The target was an HxlR-family transcriptional regulator from Nitrosomonadaceae.

Target sequence: MTKSNQISRSSCPVSCALDILGDKWTLLVVRDLIFFRKRYFGDFQNSPEKIATNTLSDRLKKLEECHLLLRRRDPANARKIIYMPTEKCVDLAPPIMELVRWGAKYVPESNVHENLVQRFEQDPVEFMGEIRLSLRKENEANKE

Starting antibody Fv, its heavy (HC) and light (LC) chains each numbered sequentially: VH: QITLKESGPTLVKPTQTLTLTCTFSGFSLRTSPGINSWIRQPPGKALEWLASILSDDRKRYNPSLKSRLTVTKDTSKNQVVLTMTNMDPVDTATYYCARVGLGGFGYWGQGTLVTVSS VL: DIQMTQSPSSLSTSVGDRVTITCRASQDIYYYLAWYQQKPGKAPKLLIYDADSLYSGVASRFSGSGSGTDFTFTISSLQPEDVATYFCQQTLEYPLTFGQGTKLEIK

The two are predicted to dock like this:
Amino acid sequence: MTKSNQISRSSCPVSCALDILGDKWTLLVVRDLIFFRKRYFGDFQNSPEKIATNTLSDRLKKLEECHLLLRRRDPANARKIIYMPTEKCVDLAPPIMELVRWGAKYVPESNVHENLVQRFEQDPVEFMGEIRLSLRKENEANKE
Amino acid sequence: QITLKESGPTLVKPTQTLTLTCTFSGFSLRTSPGINSWIRQPPGKALEWLASILSDDRKRYNPSLKSRLTVTKDTSKNQVVLTMTNMDPVDTATYYCARVGLGGFGYWGQGTLVTVSS
Amino acid sequence: DIQMTQSPSSLSTSVGDRVTITCRASQDIYYYLAWYQQKPGKAPKLLIYDADSLYSGVASRFSGSGSGTDFTFTISSLQPEDVATYFCQQTLEYPLTFGQGTKLEIK
């Protein structure tokens, strides 16, 4: 049995989620996995926020350990690793969309087209269904 | 069935202000605000996005034209209105109102040709 | 601003032929791309959203593919009613921008 060396901060679900997600970079990597379909290490490095290599490596490892992504070798290029979001990761789409809503409302420099926010607001169940369907189609295509 | 209709002048003189109205039918802007936009197309040229009014009434403008554009919404008339100041012959185009659907502009009016000439 | 460049600017081909039109973005737009059909004197009609998703009521001979900066629109077997101009549009950020169009004609 694994022993815990860490002192638990709180059983509050917000606090528990922050223990996984609560830094400057982790939710941006999740955003890139879900909404920008980034799959290769270099793709994440090219994000406008310019995450450092060692930080990105640590965050991808943490996400894998928490079962938010899976990694495998690219069948077309064995030197490349594909990072794919899990269903657990995709369940973070609604919280991220709420952060987008807040940022778009209160941070005036935002220029991202709000059609995703509208799709989410009008029918959250269908919104999530579309994301899951897109991921399943991508997984099928990658097996080839 | 959702329809959009543009109305306004078809001939405008240089320096005048253009006002175009988009009237929506088949739903209420009050209960279903959405994202509603103005897009123009000069003859034989690409579509150019002008302005959008968002579901929470925030506005977005094409930065190359922002000082000349105003978009407003009148939910009592079920209308969105575009005002464009200081018209010039290069602004001759078909003007469309459009509404966002799935991942793009799913709803368009028939368009209205606005000619700017002396 | 994200510029969208289509190729070719015009195309003349025969009924039943496969048609391919490409669209390139000046920067990464991931898969946030739409394709439209526009017939003379008519408004554009949305065909494809999110790069590869068929809009409701659109014939299955139309398809889209690609991600990042390079996208392809395909008509698997050209029909007479497909004579039109086709546009791509990035749907990622403001200002929203369109390709210059590809005019498709039948020989």
């Amino acid at each position: 049995m694994t022993k815990s060396n860490q002192i638990s901060r709180s059983s509050c679900p917000v606090s528990c989620a922050l223990d996984i997600l609560g830094d400057k970079w982790t939710l941006l990597v999740v955003r890139d996995l879900i909404f920008f379909r980034k799959r290769y290490f270099g793709d994440f490095q090219n994000s406008p926020e310019k995450i450092a290599t060692n930080t990105l490596s640590d965050r991808l490892k943490k996400l894998e350990e928490c079962h938010l992504l899976l990694r495998r070798r690219d069948p077309a290029n064995a030197r490349k690793i594909i990072y794919m979001p899990t269903e657990k990761c995709v369940d973070l789409a609604p919280p991220i969309m709420e952060l987008v809503r807040w940022g778009a409302k209160y941070v005036p420099e935002s220029n991202v087209h709000e059609n995703l926010v509208q799709r989410f607001e009008q029918d959250p169940v269908e919104f999530m269904g579309e994301i899951r369907l897109s991921l399943r189609k991508e997984n099928e295509a990658n097996k080839e | 069935q959702i329809t959009l209709k543009e109305s306004g002048p078809t001939l405008v003189k240089p320096t005048q202000t253009l006002t175009l109205t988009c009237t929506f039918s088949g739903f209420s802007l009050r209960t279903s605000p959405g994202i509603n936009s103005w897009i123009r197309q000069p003859p034989g040229k690409a579509l150019e996005w002008l302005a959008s009014i968002l579901s929470d009434d925030r506005k977005r403008y094409n930065p190359s034209l922002k000082s000349r554009l105003t978009v407003t919404k009148d939910t009592s008339k079920n209308q969105v209105v575009l005002t464009m100041t200081n018209m010039d012959p290069v602004d001759t185009a078909t003007y469309y109102c459009a509404r966002v659907g799935l991942g793009g502009f799913g709803y368009w009016g028939q368009g209205t040709l606005v000619t700017v000439s002396s | 601003d994200i510029q969208m460049t289509q190729s070719p600017s015009s195309l003349s081909t025969s009924v039943g032929d496969r048609v391919t039109i490409t669209c390139r973005a000046s920067q990464d737009i991931y898969y946030y791309l739409a394709w439209y059909q526009q017939k003379p004197g008519k408004a554009p009609k949305l065909l494809i959203y999110d790069a590869d998703s068929l809009y409701s009521g659109v014939a299955s001979r139309f398809s889209g593919s690609g991600s990042g900066t390079d996208f392809t629109f395909t008509i698997s077997s050209l029909q007479p009613e497909d004579v039109a101009t086709y546009f791509c549009q990035q749907t990622l950020e403001y200002p929203l921008t369109f390709g210059q169009g590809t005019k498709l004609e039948i020989k």

All structures and outcomes were computed predictions, and none was measured in an assay.

## Variant 1: LC 31 and 94

LC Tyr31Gln + LC Tyr94Phe was modelled and appeared to enhance binding over the starting design. Tyr31 had rested against target Phe35 and Arg37; glutamine kept the Arg37 contact and hydrogen-bonded to the Phe35 backbone. LC Phe94 lay against target Glu114, giving up the tyrosine's hydrogen bonds to Asn111, His113 and Glu114. Elsewhere, HC Ser55, HC Leu102 and LC Tyr49 gained contacts with target Gln118, Glu126 and Glu130, respectively. Neither change could be credited alone, and both were carried forward as the reference for subsequent comparisons.

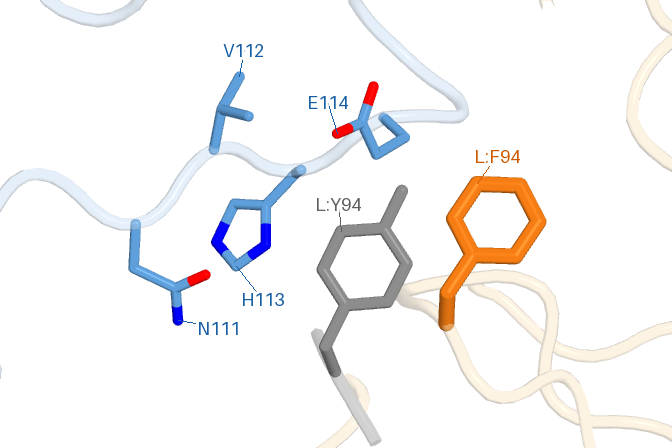
LC Tyr94Phe is shown with the old side chain gray, the new one orange, and target Asn111, Val112, His113 and Glu114 blue. The close-ups each come from a single predicted structure, whose polar contacts are dashed; some don't hold up in repeat predictions, and the text doesn't count them.

## Variant 2: LC 30

The LC Tyr30Thr variant was predicted to be a poorer binder and was set aside. Tyrosine had spanned target Phe36 and Lys38, whereas threonine reached only Phe36, probably because it is shorter. The binder also shifted, and HC Ser55 lost its hydrogen bonds to target Gln118.

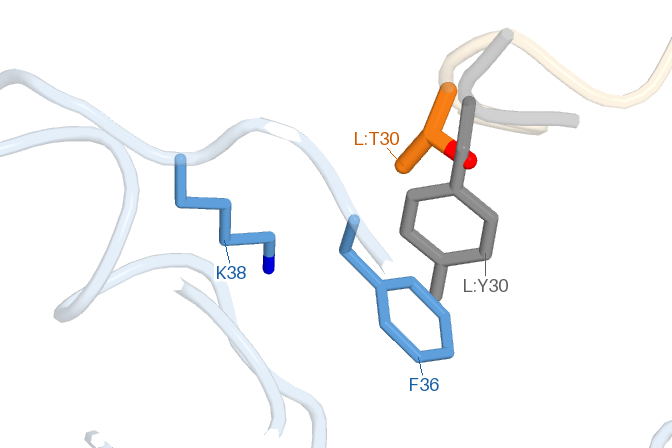
LC Tyr30Thr is shown with target Phe36 and Lys38.

## Variant 3: HC 35 and 103, LC 92 and 94

HC Ile35Asn + HC Gly103Asn + LC Leu92Asp + LC Phe94Tyr hurt predicted binding severely. In the reference, these positions met target Gln118, Arg119 (marginally), His113 and Glu114, respectively. The variant could not be placed reliably, so its contacts were unknown. Replacing hydrophobic isoleucine and leucine with polar residues may have contributed.

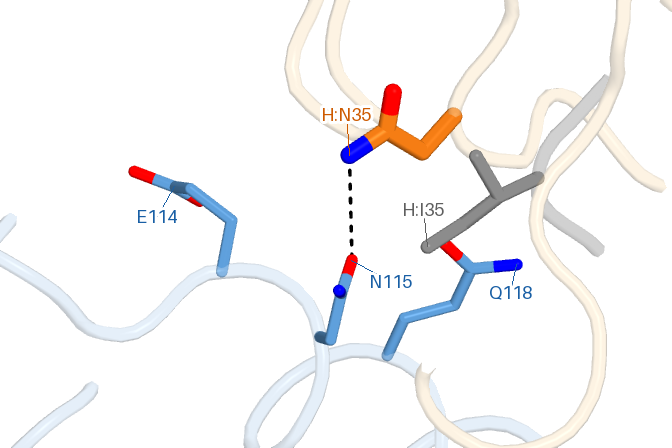
HC Ile35Asn is shown with target Glu114, Asn115 and Gln118.

## Variant 4: HC 103, LC 30, 31 and 92

Relative to the reference, HC Gly103Glu + LC Tyr30Pro + LC Gln31Asp + LC Leu92Tyr greatly reduced modelled binding. No dependable complex emerged. The changes replaced side chains that had engaged the target from Phe35 to Lys38, and added bulk near its Arg119 and His113. Either lost contact or crowding could have been responsible.

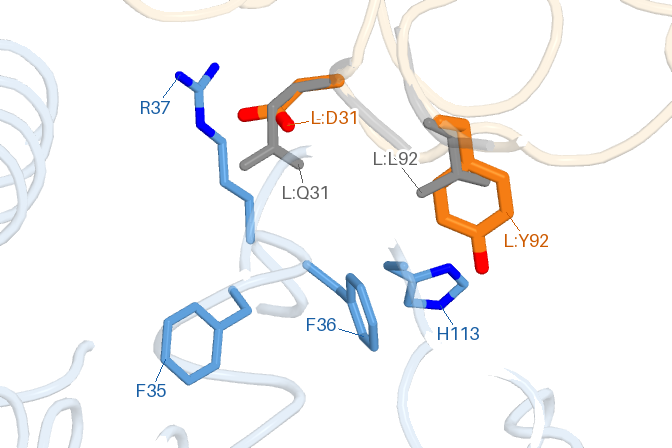
LC Leu92Tyr + LC Gln31Asp is overlaid on the reference pose, with target Phe35, Phe36, Arg37 and His113.

## Variant 5: HC 54

The computed effect of HC Leu54Asn on binding was neutral, and the reference stood. Leucine had leaned on target Gln118, while asparagine found no lasting partner. Neighbouring HC Ser55 also lost its hydrogen bonds to Gln118, suggesting that these contacts were dispensable here.

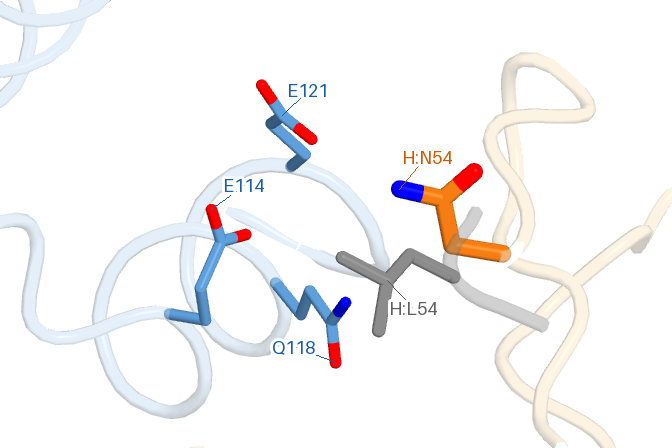
HC Leu54Asn is shown with target Glu114, Gln118 and Glu121.

## Variant 6: HC 54

HC Leu54Ser was predicted to bind about as tightly as the reference and was not adopted. Again, HC positions 54 and 55 released target Gln118. New contacts may have compensated: HC Pro33 met target Gln122, LC Tyr32 met His113, and LC Glu93 hydrogen-bonded to Asn111.

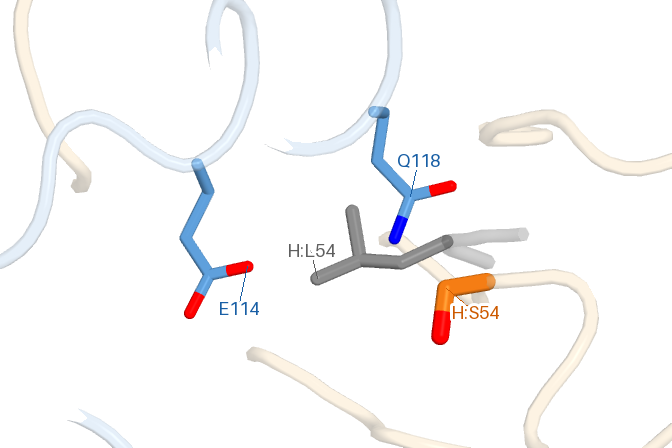
HC Leu54Ser is shown with target Glu114 and Gln118.

## Variant 7: LC 94

When modelled, LC Phe94Val appeared to leave binding essentially unaffected, so phenylalanine stayed. The smaller valine lost the contact with target Glu114. As the binder shifted, HC Ile35 and HC Leu54 met that glutamate instead, perhaps making up for the missing ring.

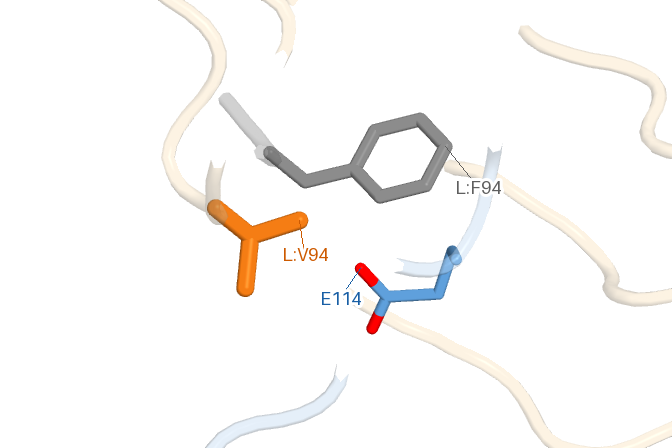
LC Phe94Val is shown with target Glu114.

## Variant 8: HC 60, LC 31

HC Arg60Lys + LC Gln31Glu gave a much poorer predicted binder, whose position on the target was uncertain. Arg60 had formed a salt bridge with target Glu114; lysine keeps the charge but lacks the broad guanidinium group. Gln31 had bonded to the target's Phe35 backbone, and glutamate lacks its side-chain hydrogen-bond donor. Either difference might explain the loss.

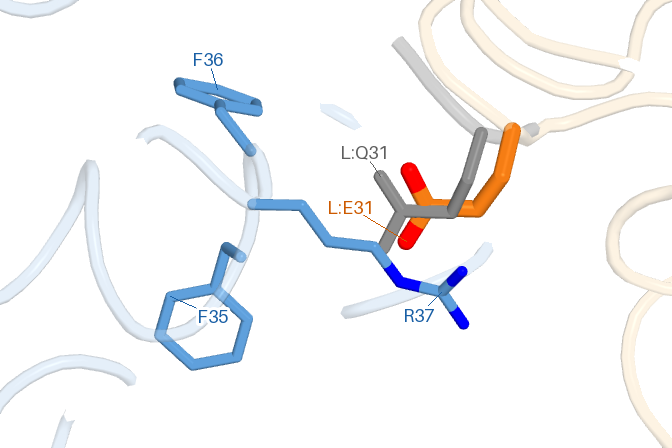
LC Gln31Glu is shown with target Phe35, Phe36 and Arg37.

## Variant 9: HC 54

The HC Leu54Thr change was neutral for predicted binding and was not kept. Threonine only grazed target Glu114 and Gln118, and HC Ser55 lost its bonds to Gln118, while HC Pro33 gained contacts with target Glu121 and Gln122. With asparagine and serine also tolerated, this position seemed not to need a hydrophobic side chain.

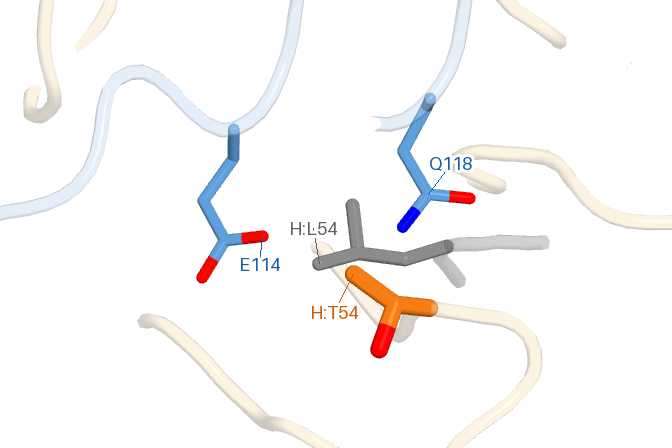
HC Leu54Thr is shown with target Glu114 and Gln118.

## Variant 10: LC 49 and 91

Compared with the reference, LC Tyr49Met + LC Thr91Tyr reduced computed binding. Framework Tyr49 had lain against target Glu130 and hydrogen-bonded to it, whereas methionine, lacking a hydroxyl, made no persistent contact. LC Tyr91 met target Asn115 more fully than threonine had, but the pair's separate effects remained unresolved.

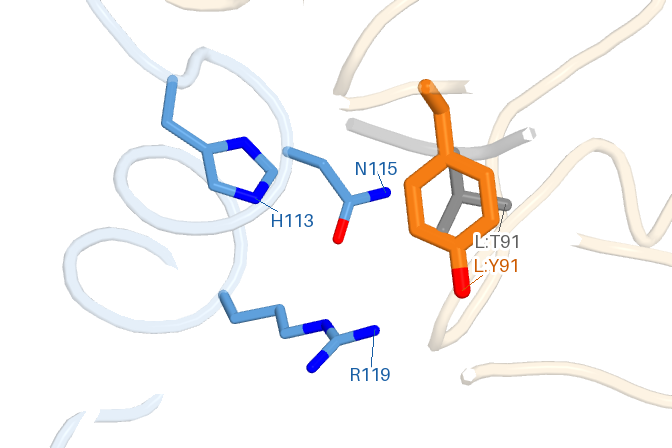
LC Thr91Tyr is shown with target His113, Asn115 and Arg119.

## Variant 11: LC 30

The predicted effect of LC Tyr30Trp on binding was negative. Tryptophan retained target Phe36 but exchanged Lys38 for His113. Since both a smaller and a larger residue had lost Lys38 and fared worse, fit across Phe36 and Lys38 probably mattered more than sheer surface area.

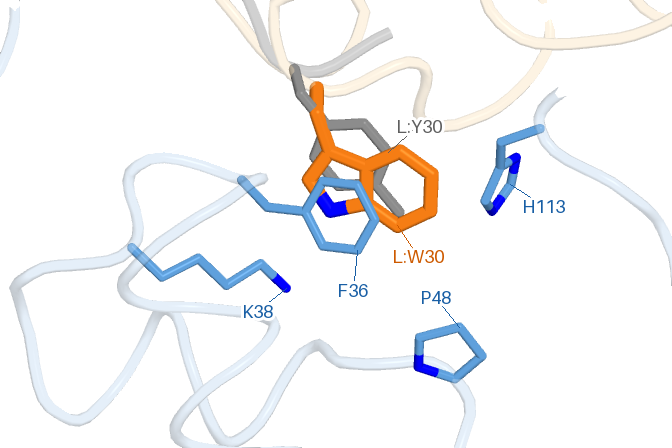
LC Tyr30Trp is shown with target Phe36, Lys38, Pro48 and His113.

## Variant 12: HC 100

HC Val100Ala was expected to bind more tightly than the reference and replaced it. Valine in this CDR-H3 position had made no stable contact, and alanine merely brushed target Gln122. The contacts did not explain the gain, although a smaller side chain might have let the loop settle differently.

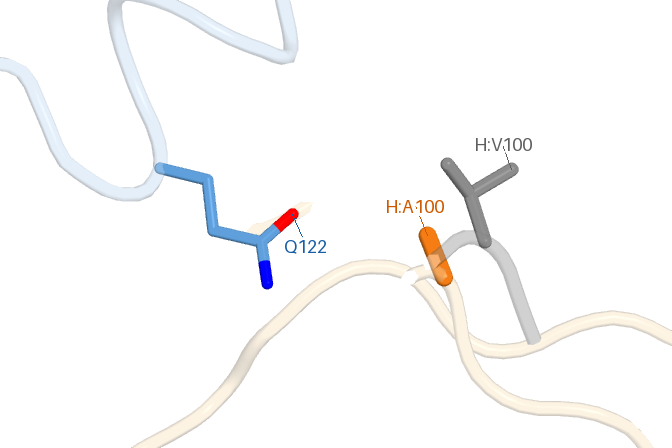
HC Val100Ala is shown with target Gln122.

## Variant 13: LC 93

In the model, LC Glu93Ile appeared to impair binding. Glutamate had hydrogen-bonded to target His113, which isoleucine's nonpolar side chain cannot do; it only skimmed Asn111. Contacts of HC Leu54 with target Gln118 and LC Phe94 with Asn115 also disappeared, so the bond may have helped seat the binder.

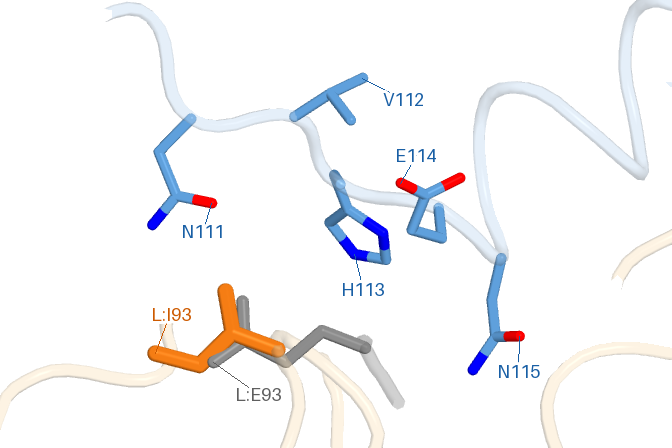
LC Glu93Ile is shown with target residues Asn111 through Asn115.

## Variant 14: HC 35, LC 30

The HC Ile35Gly + LC Tyr30Pro variant was a weaker binder by prediction. Glycine surrendered most of isoleucine's contact with target Gln118, and proline kept Phe36 but lost Lys38. The latter echoed the earlier LC 30 variants, although neither change was isolated.

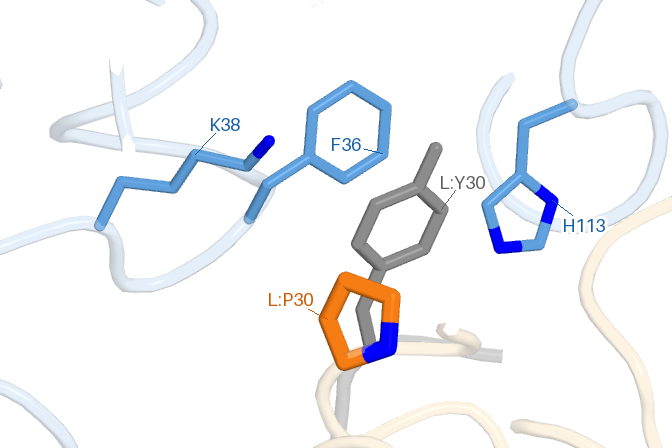
LC Tyr30Pro is shown with target Phe36, Lys38 and His113.

## Variant 15: HC 35 and 101, LC 30 and 96

HC Ile35Pro + HC Gly101Arg + LC Tyr30Phe + LC Leu96Ile helped predicted binding, and the variant became the reference. HC Arg101 formed a salt bridge with target Glu126, where glycine had lacked a steady partner. The other changes preserved contacts: HC Pro35 with target Gln118, LC Phe30 with Phe36 and Lys38, and LC Ile96 with Asn115. The backbones of HC Ala100 and HC Gly103 gained hydrogen bonds to target Gln122 and Asn115, respectively. A positive charge plausibly suited this acidic stretch of helix, but the gain could be assigned only to the whole set.

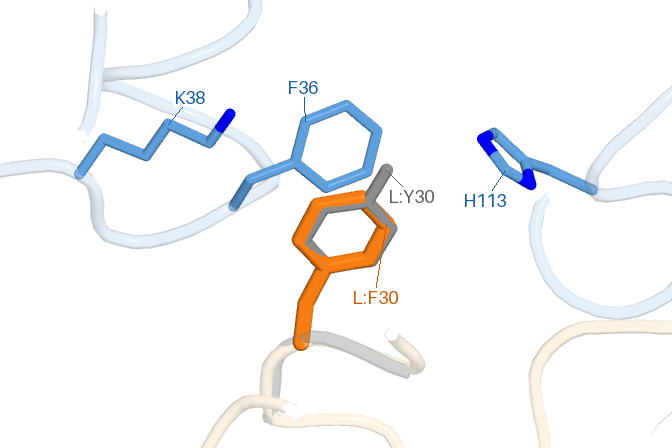
LC Tyr30Phe is shown with target Phe36, Lys38 and His113.

## Variant 16: HC 103, LC 32

Against the new reference, HC Gly103Leu + LC Tyr32Ser sharply reduced modelled binding and left no trustworthy arrangement. Tyr32 had nestled among target Phe35, Phe36 and Leu116 while bonding to the Phe35 backbone, a role serine is probably too small to fill. Leucine might also have crowded the backbone approach of HC 103 to target Asn115.

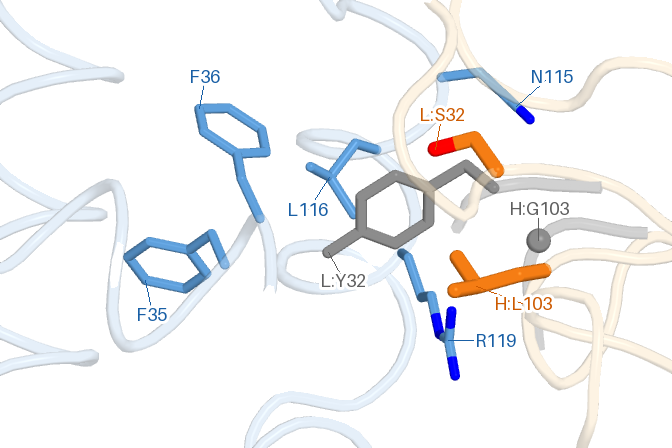
LC Tyr32Ser + HC Gly103Leu is overlaid on the reference pose, with target Phe35, Phe36, Asn115, Leu116 and Arg119.

## Variant 17: HC 55 and 102, LC 91 and 92

The computed effect of HC Ser55Gly + HC Leu102Ile + LC Thr91Gly + LC Leu92Ile on binding was negative. HC Gly55 retained only its backbone bond to target Gln118, while HC Ile102 kept Glu126 and Glu130 and added a backbone bond to Arg119. LC positions 91 and 92 lost their backbone bonding to the target's Asn115–Leu116 segment, possibly because flexible glycine and β-branched isoleucine reshaped CDR-L3.

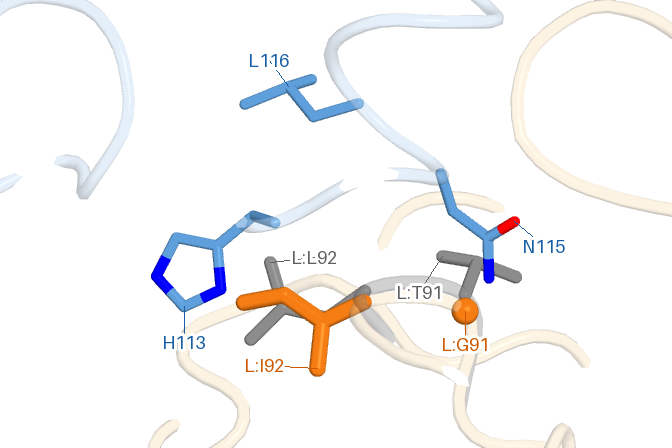
LC Leu92Ile + LC Thr91Gly is shown with target His113, Asn115 and Leu116.

## The preferred interface

Variant 15 ranked best overall, with a confidently modelled interface and far better predicted binding than the start. It carried HC Ile35Pro + Val100Ala + Gly101Arg and LC Tyr30Phe + Tyr31Gln + Tyr94Phe + Leu96Ile.

Final sequence: VH: QITLKESGPTLVKPTQTLTLTCTFSGFSLRTSPGPNSWIRQPPGKALEWLASILSDDRKRYNPSLKSRLTVTKDTSKNQVVLTMTNMDPVDTATYYCARARLGGFGYWGQGTLVTVSS VL: DIQMTQSPSSLSTSVGDRVTITCRASQDIFQYLAWYQQKPGKAPKLLIYDADSLYSGVASRFSGSGSGTDFTFTISSLQPEDVATYFCQQTLEFPITFGQGTKLEIK

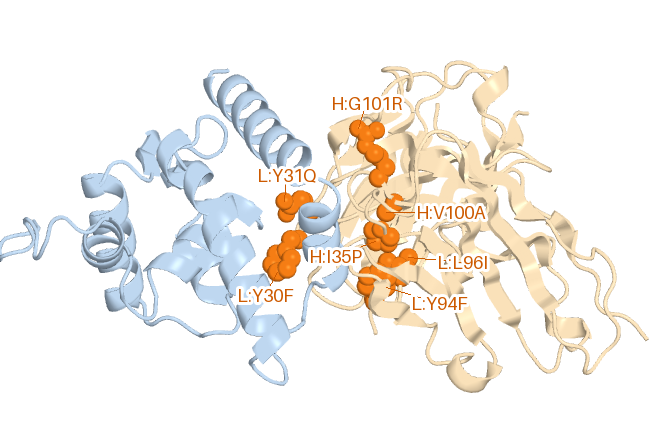
The final complex is shown with the target pale blue, the binder pale orange, and side chains differing from the start as orange spheres.

Against the target's Phe35–Lys38 segment, the predictions favored phenylalanine or tyrosine at LC 30, a neutral hydrogen-bond donor at LC 31 and tyrosine at LC 32. Along target His113–Leu116, they favored a hydrogen-bonding LC Glu93 and the backbone bonds of LC Thr91 and Leu92. The target's acidic residues were met by basic or hydroxyl groups: Glu114 by HC Arg58 and Arg60, Glu126 by HC Arg101, and Glu130 by LC Tyr49. Alanine was preferred to valine at HC 100, whereas HC 54 and LC 94 tolerated smaller replacements.

The clearest choices to avoid were threonine or tryptophan at LC 30 and isoleucine at LC 93. Enlarging HC Gly103, placing an acid at LC 31 and shrinking LC Tyr32 accompanied the largest predicted losses, although each was examined only alongside other changes.